Biochemist: What surface does this minibinder cover?

Structural biologist: A largely hydrophobic patch, formed by a helix and neighboring strands and edged with charged residues, on a PAS domain-containing protein from Alphaproteobacteria. The structures and binding effects here all come from computation, not measurement.

Biochemist: The target sequence is: MSLKRSFRAELELSQSVIDSLPEAVAVFSPAGRLVVSNNAYAALWGSDPSTMLGEMFLSEASRDWQDQCTPSPVWDDLRDFATRRHDRAEWTVDLTLLDGRGLRCRVTPLAGGATLCAFSVQGAALPADDAAQAVRAH

The 65-residue binder starts as: MSAEDLTEEQALKIYRFVAGFASKAEGEEAVEIAKVAVGFNAFLKEGDKESFWESYQKFYEKFPQ

Predicted complex (target, then binder):
Amino acid sequence: MSLKRSFRAELELSQSVIDSLPEAVAVFSPAGRLVVSNNAYAALWGSDPSTMLGEMFLSEASRDWQDQCTPSPVWDDLRDFATRRHDRAEWTVDLTLLDGRGLRCRVTPLAGGATLCAFSVQGAALPADDAAQAVRAH
Amino acid sequence: MSAEDLTEEQALKIYRFVAGFASKAEGEEAVEIAKVAVGFNAFLKEGDKESFWESYQKFYEKFPQ
Repeated sequence: MSLKRSFRAELELSQSVIDSLPEAVAVFSPAGRLVVSNNAYAALWGSDPSTMLGEMFLSEASRDWQDQCTPSPVWDDLRDFATRRHDRAEWTVDLTLLDGRGLRCRVTPLAGGATLCAFSVQGAALPADDAAQAVRAH
Repeated sequence: MSAEDLTEEQALKIYRFVAGFASKAEGEEAVEIAKVAVGFNAFLKEGDKESFWESYQKFYEKFPQ
């Protein structure tokens, strides 16, 4: 079957999948500019980058995230990771939102130096060992 | 198969297959699906077949269906 579709339709299909994900996702370019986010991201952090004029950078976004969590050194680590160009290994950290909910943050390097941040909200704060539990549920 | 052999039609079929798991995905699976979606967008915008192919291979290896 021959595929006939416009470039715009293909872009909308790509975004629709990311919007289908139940977990918050944000992707930052190698320069640190936010280029992808989904509905769960806007629901979690209380702002929707798609409605903003101008650009949002990881340095600004991560300070907004940091302000909504209990204190952690992870935010400096995240900002440093985002500017790194090699030796990029995926990592995960468990944080606590100011309202007491647990937050699992996964930071994943992408090809070309982009950075993907995924956030999973836990109904109750859970220790870090529960990342293995989520994998075993498969 | 190598990324250079990947056609647009094959990429769309792969993408739709992966997309079928998105609404139920949690944790690492959600991350891997997000990576495939980003890779597909890069393929469409920039012709970057390698990033898309790699993201799919990793998803398939971790979550075979």

The first round swaps S23P/E26R. Binder S23, in helix 1, grazes target S20 and P22, while loop residue E26 grazes target E23. How would you describe the impact on binding?

Structural biologist: Strongly positive, by prediction, so this becomes the running best. Proline makes the same light contacts, and arginine packs against target E23. Replacing a like charge beside that glutamate plausibly helps, though the swaps are not separated.

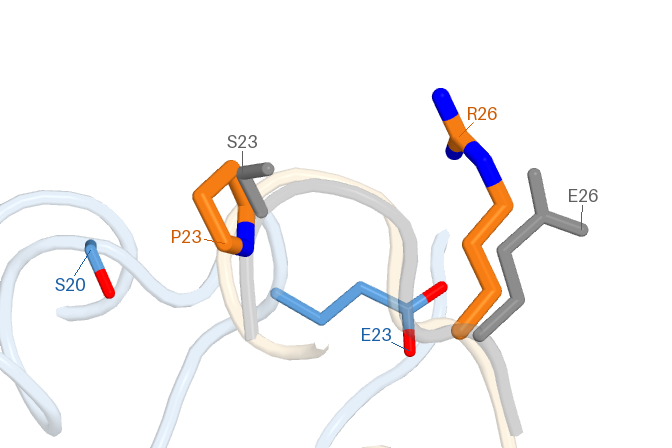
S23P/E26R near target S20 and E23, with old side chains gray, new ones orange and target residues blue. Each close-up shows one of several predicted models, with close polar atoms joined by dashes; a bond that most other predictions lack is treated as absent in the text.

Biochemist: Next, E8M/I33H. Binder E8 has no steady contact; I33, in helix 2, rests on target L21. Would this make a poorer binder?

Structural biologist: Yes, a far poorer one in the prediction, so we drop it. Methionine finds no partner, and histidine still meets target L21. A polar ring may suit that leucine badly, despite added contacts with target L116 and S14 elsewhere.

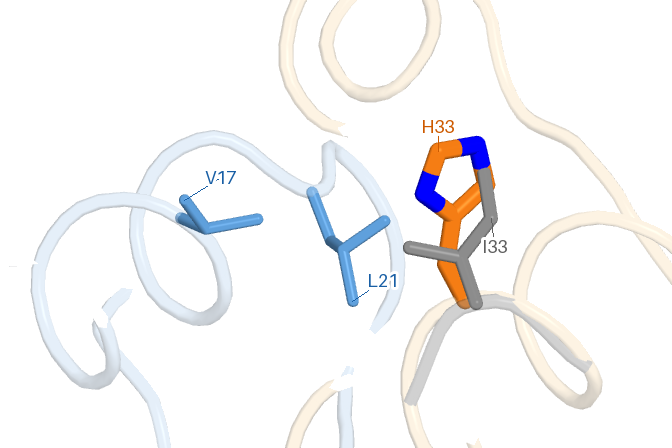
I33H beside target V17 and L21.

Biochemist: Binder A19 sits against target V17, and R26 against target E23. With A19S/R26K, is the binder less sticky?

Structural biologist: Yes, it is predicted to be less sticky, and neither swap stays. Serine only brushes target V17, lysine still reaches target E23, and binder A34 loses target V25. Weaker nonpolar packing could be responsible, or the loss of arginine's broad head group.

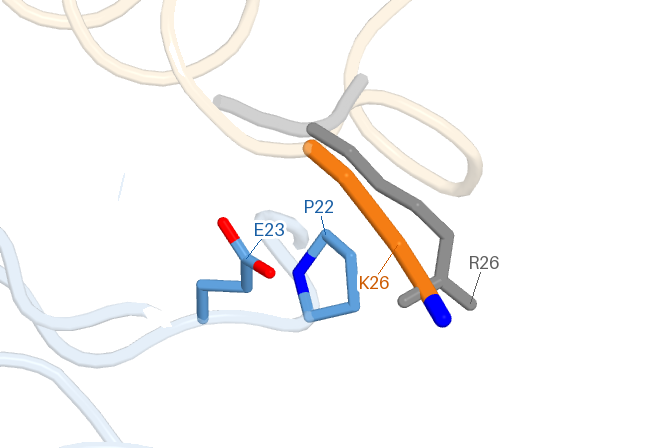
R26K near target P22 and E23.

Biochemist: Binder L12 lightly touches target L13, and E28 target R106. Does it bind better with L12N/E28D?

Structural biologist: No, predicted binding is about the same, so the running best stands. Asparagine grazes target E10, and aspartate forms a salt bridge with target R106. Such a bridge may earn little if water competes for both charges.

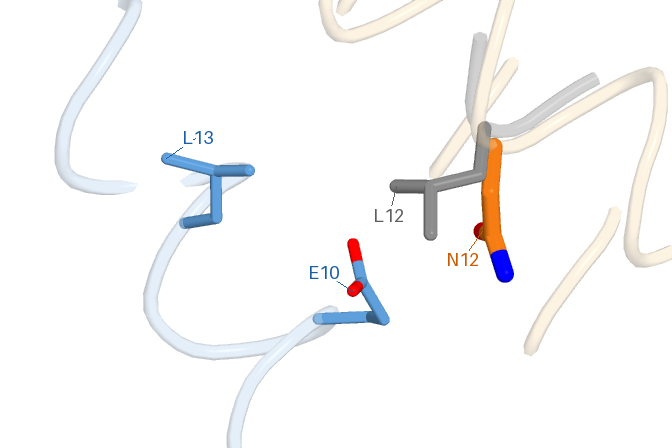
L12N beside target E10 and L13.

Biochemist: Does A19R/G27H weaken the interaction? Binder A19 meets target V17, and the loop backbone at G27 hydrogen-bonds to target E23.

Structural biologist: Yes, severely in the model, and we discard it. No reliable bound arrangement emerges, so there are no contacts to read. Either large side chain might crowd a close approach to the target.

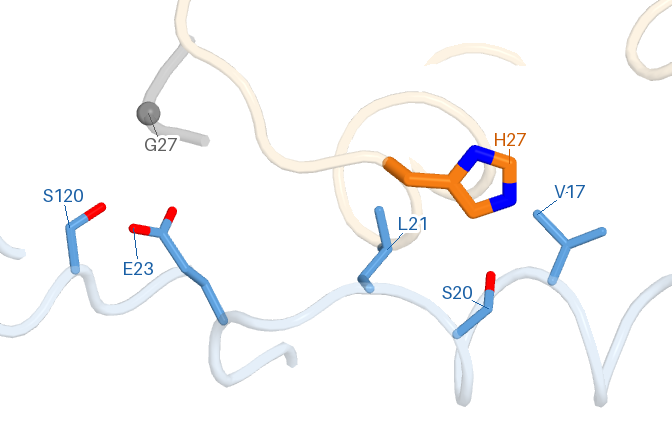
G27H laid onto the earlier design's pose, with target V17, S20, L21, E23 and S120.

Biochemist: What is the impact of A25Y/I33V? Binder A25, in the loop, skims target L21 and P22; I33 packs against that same leucine.

Structural biologist: Very negative, most likely, so both are left behind. The model cannot place this binder with confidence. Tyrosine may be too bulky, or valine too short; both replacements tried for I33 fare badly, but neither comes alone.

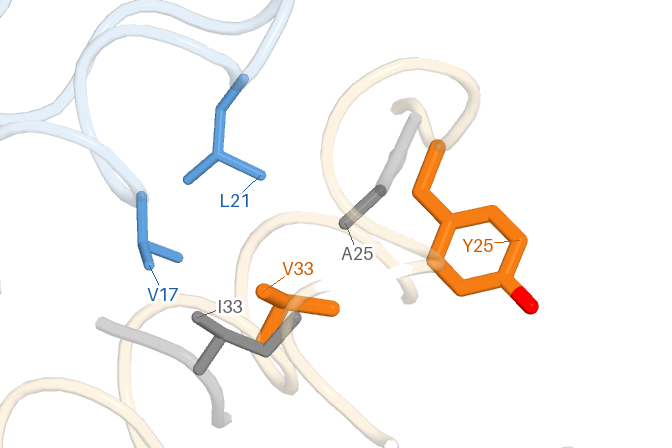
A25Y/I33V near target V17 and L21.

Biochemist: Suppose A30T/K58R were present. Binder A30 just reaches target L21 and E23, while K58, in helix 3, has no lasting contact. A poorer binder?

Structural biologist: No, a better one is predicted, and it becomes the running best. Threonine packs against target L21 and hydrogen-bonds to target E23; its methyl and hydroxyl seem suited to that mixed boundary. Binder V31 and A34 also gain target T108 and L116, respectively. R58 stays unengaged, though I cannot exclude a contribution.

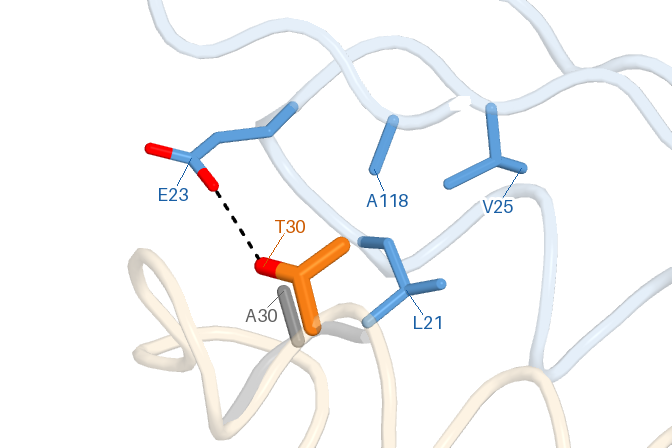
A30T among target L21, E23, V25 and A118.

Biochemist: Binder A34 now lies against target L116, and K45 has no steady partner. Does A34F/K45Y make it less sticky?

Structural biologist: Yes, less sticky by prediction, so we keep neither. Phenylalanine reaches target I18, V25, V27, V36 and L116, and tyrosine meets target L3. But binder Y15 loses target S14, and A37 loses target I18. The added bulk may prop the helices apart.

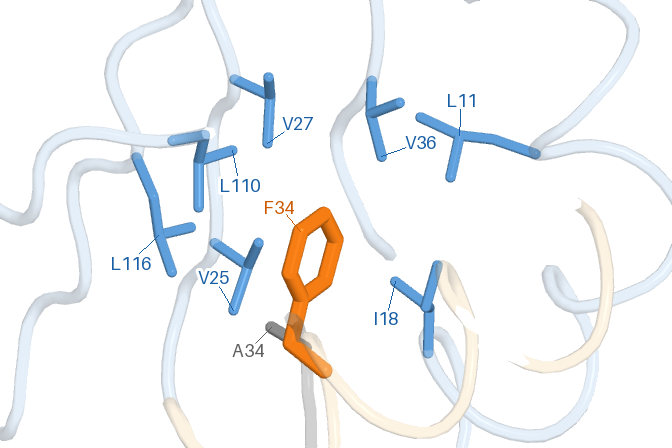
A34F among target L11, I18, V25, V27, V36, L110 and L116.

Biochemist: Does it bind better with V38F/F40V? In binder helix 2, V38 brushes target V27 and L110, and F40 has no consistent target contact.

Structural biologist: No, modelled binding is worse, and the running best stands. F38 packs against both target residues, while V40 makes no steady contact. Binder E32 comes near the like charge of target E90, and shrinking F40 might cost internal packing, but the contacts give no clear explanation.

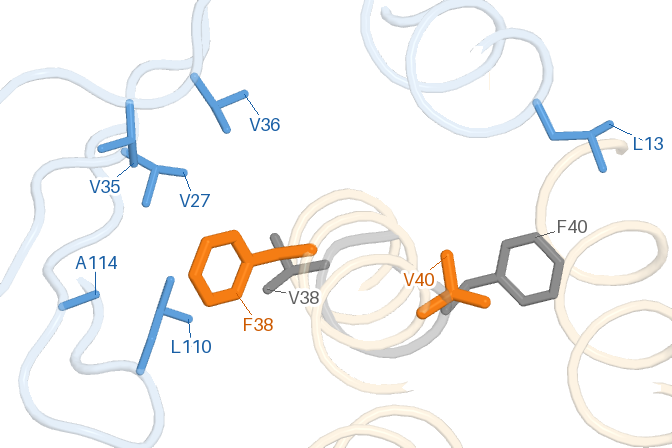
V38F/F40V with target L13, V27, V35, V36, L110 and A114.

Biochemist: Binder Y15 lies along target L13, S14 and V17, hydrogen-bonding to the backbone of the first two. G20 has no steady contact. Does Y15L/G20Q weaken the interaction?

Structural biologist: No, it is predicted to tighten greatly, giving a new running best. Leucine keeps the packing without the hydrogen bonds, and binder F40 and N41 gain target S14 and L11, respectively. The smaller side chain may let the helices settle together. Q20 has no partner but could stabilize helix 1 better than glycine, so either swap may matter.

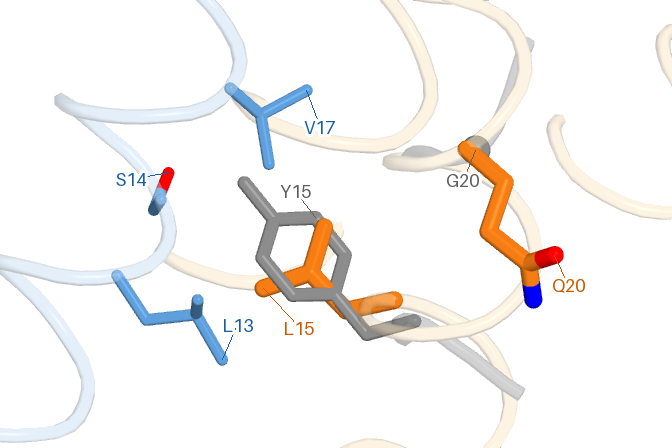
Y15L/G20Q with target L13, S14 and V17.

Biochemist: How would you describe the impact of P23Y/V31H? Binder P23 now rests on target S20, and V31 on target R106 and T108.

Structural biologist: Sharply negative, most likely, so we drop it. H31 makes hydrogen bonds to target E23, E90 and T108, but tyrosine finds no steady contact. Binder L15 loses target V17, and A22 loses target S20 and L21. The new polar contacts apparently cannot repay the loosening of helix 1.

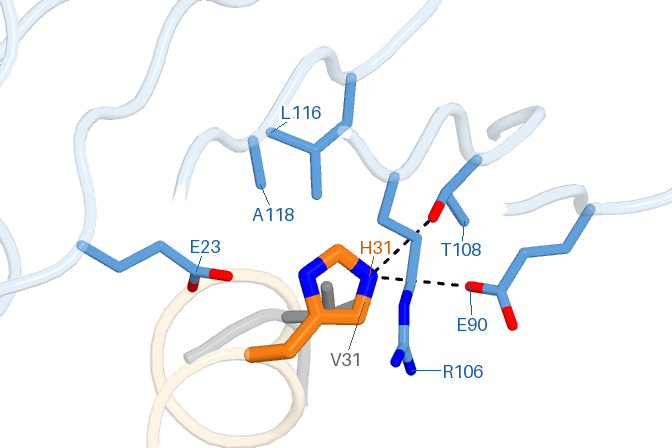
V31H among target E23, E90, R106, T108, L116 and A118.

Biochemist: Would A25E/D48E make a poorer binder? Both sit in binder loops, A25 skimming target L21, P22 and E23, and D48 target A111.

Structural biologist: Yes, far poorer by prediction, and neither is kept. No trustworthy complex appears. As with tyrosine, position 25 may lack room, and glutamate could also repel target E23. D48E might share the blame.

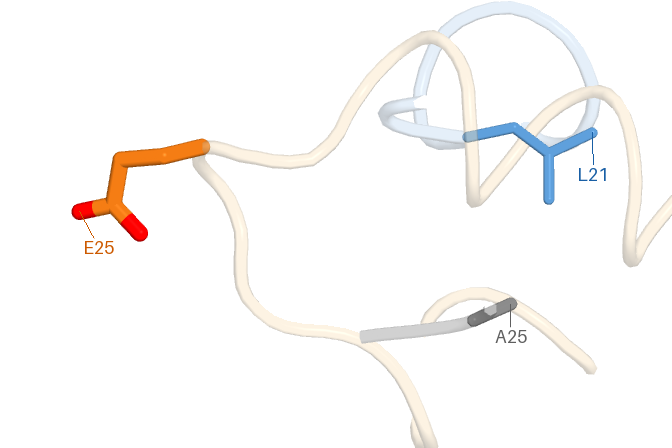
A25E laid onto the earlier design's pose, beside target L21.

Biochemist: Binder Q10 has no steady partner, and K35 leans on target T108. Is Q10E/K35A less sticky?

Structural biologist: No, it is expected to be about equally sticky, so we keep the running best. The new glutamate is unengaged, and alanine grazes target L110 and L116. The lysine seems dispensable, perhaps offset by binder V38 meeting target L110 and R58 forming a salt bridge with target E90.

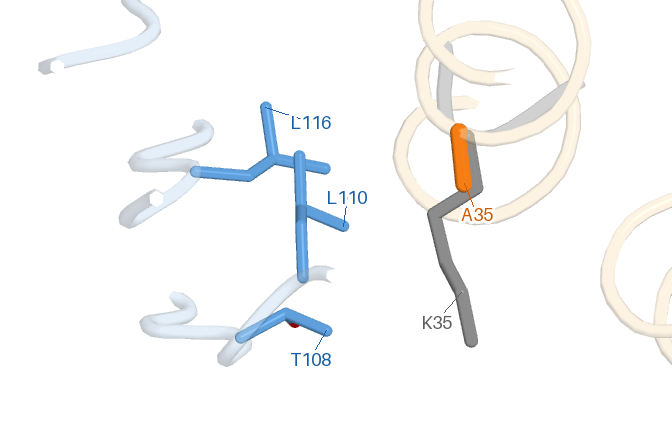
K35A near target T108, L110 and L116.

Biochemist: Binder A37 packs against target I18, its backbone hydrogen-bonding to target S14; R58 has no lasting contact. Does A37V/R58E bind better?

Structural biologist: No, about the same in the model, and it is not carried forward. Valine touches target S14, V17 and I18 but loses the hydrogen bond, while E58 stays unengaged. Packing gains and losses elsewhere may roughly cancel.

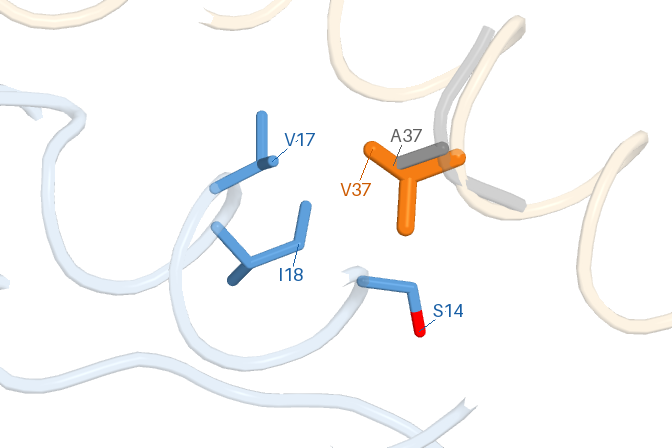
A37V beside target S14, V17 and I18.

Biochemist: Does R26N/A37F weaken the interaction? Binder R26 covers target P22 and E23, and A37 still meets target S14 and I18.

Structural biologist: Yes, predicted binding weakens, so both go. Asparagine scarcely reaches target E23. Phenylalanine contacts target S14, I18 and V36 without the backbone hydrogen bond. A site that accepts valine may be too tight for a ring, or arginine's reach may be missed.

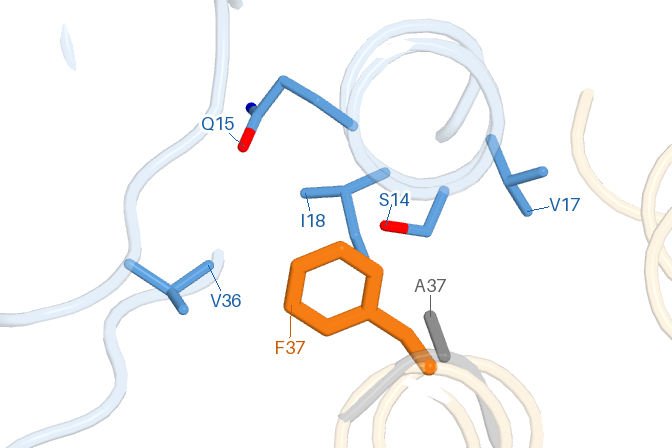
A37F with target S14, Q15, V17, I18 and V36.

Biochemist: And the impact of L15R/S51L? Binder L15 lies across target L13, S14 and V17; S51, in helix 3, grazes target A111.

Structural biologist: Strongly negative, most likely, so the running best stands. Arginine retains only target L13, binder F40 loses target S14, and L51 still only grazes. A long, charged side chain probably fits this mostly nonpolar face less well than leucine.

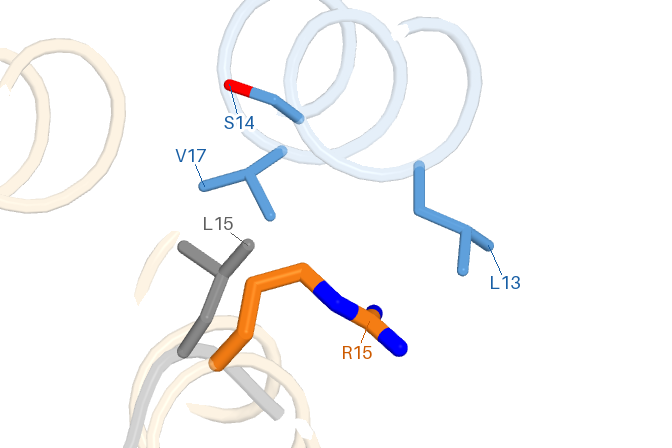
L15R beside target L13, S14 and V17.

Biochemist: Which design is best overall?

Structural biologist: The one carrying Y15L/G20Q/S23P/E26R/A30T/K58R, with a confidently modelled interface and far better predicted binding than the start: MSAEDLTEEQALKILRFVAQFAPKARGEETVEIAKVAVGFNAFLKEGDKESFWESYQRFYEKFPQ

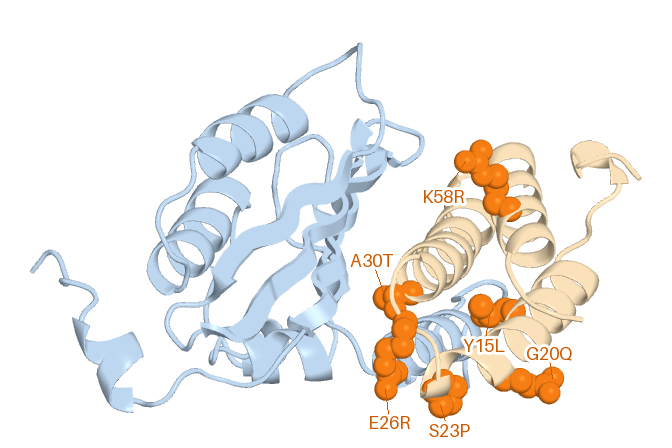
The final complex, with the target pale blue, the binder pale orange and side chains that differ from the start as orange spheres.

Biochemist: What does this target want from a binder?

Structural biologist: Every swap comes paired, so individual preferences are inferences. The predictions favor compact nonpolar packing along the target's helix and the loop after it: binder L15 on target L13 and V17, P23 on target S20, I33 on target L21, and alanine or valine at 37 on target I18. Binder F40, N41 and L44 extend that contact toward target F7, while V31 and a small A34 meet the strands. Around target E23, they favor binder R26, the G27 backbone and T30's hydroxyl.

They disfavor bulk at binder positions 19, 25, 27, 34 and 37, histidine at 31 or 33, arginine at 15, and acids near target E23. Above all, they favor preserving the close fit of both binder helices over adding contacts at its expense.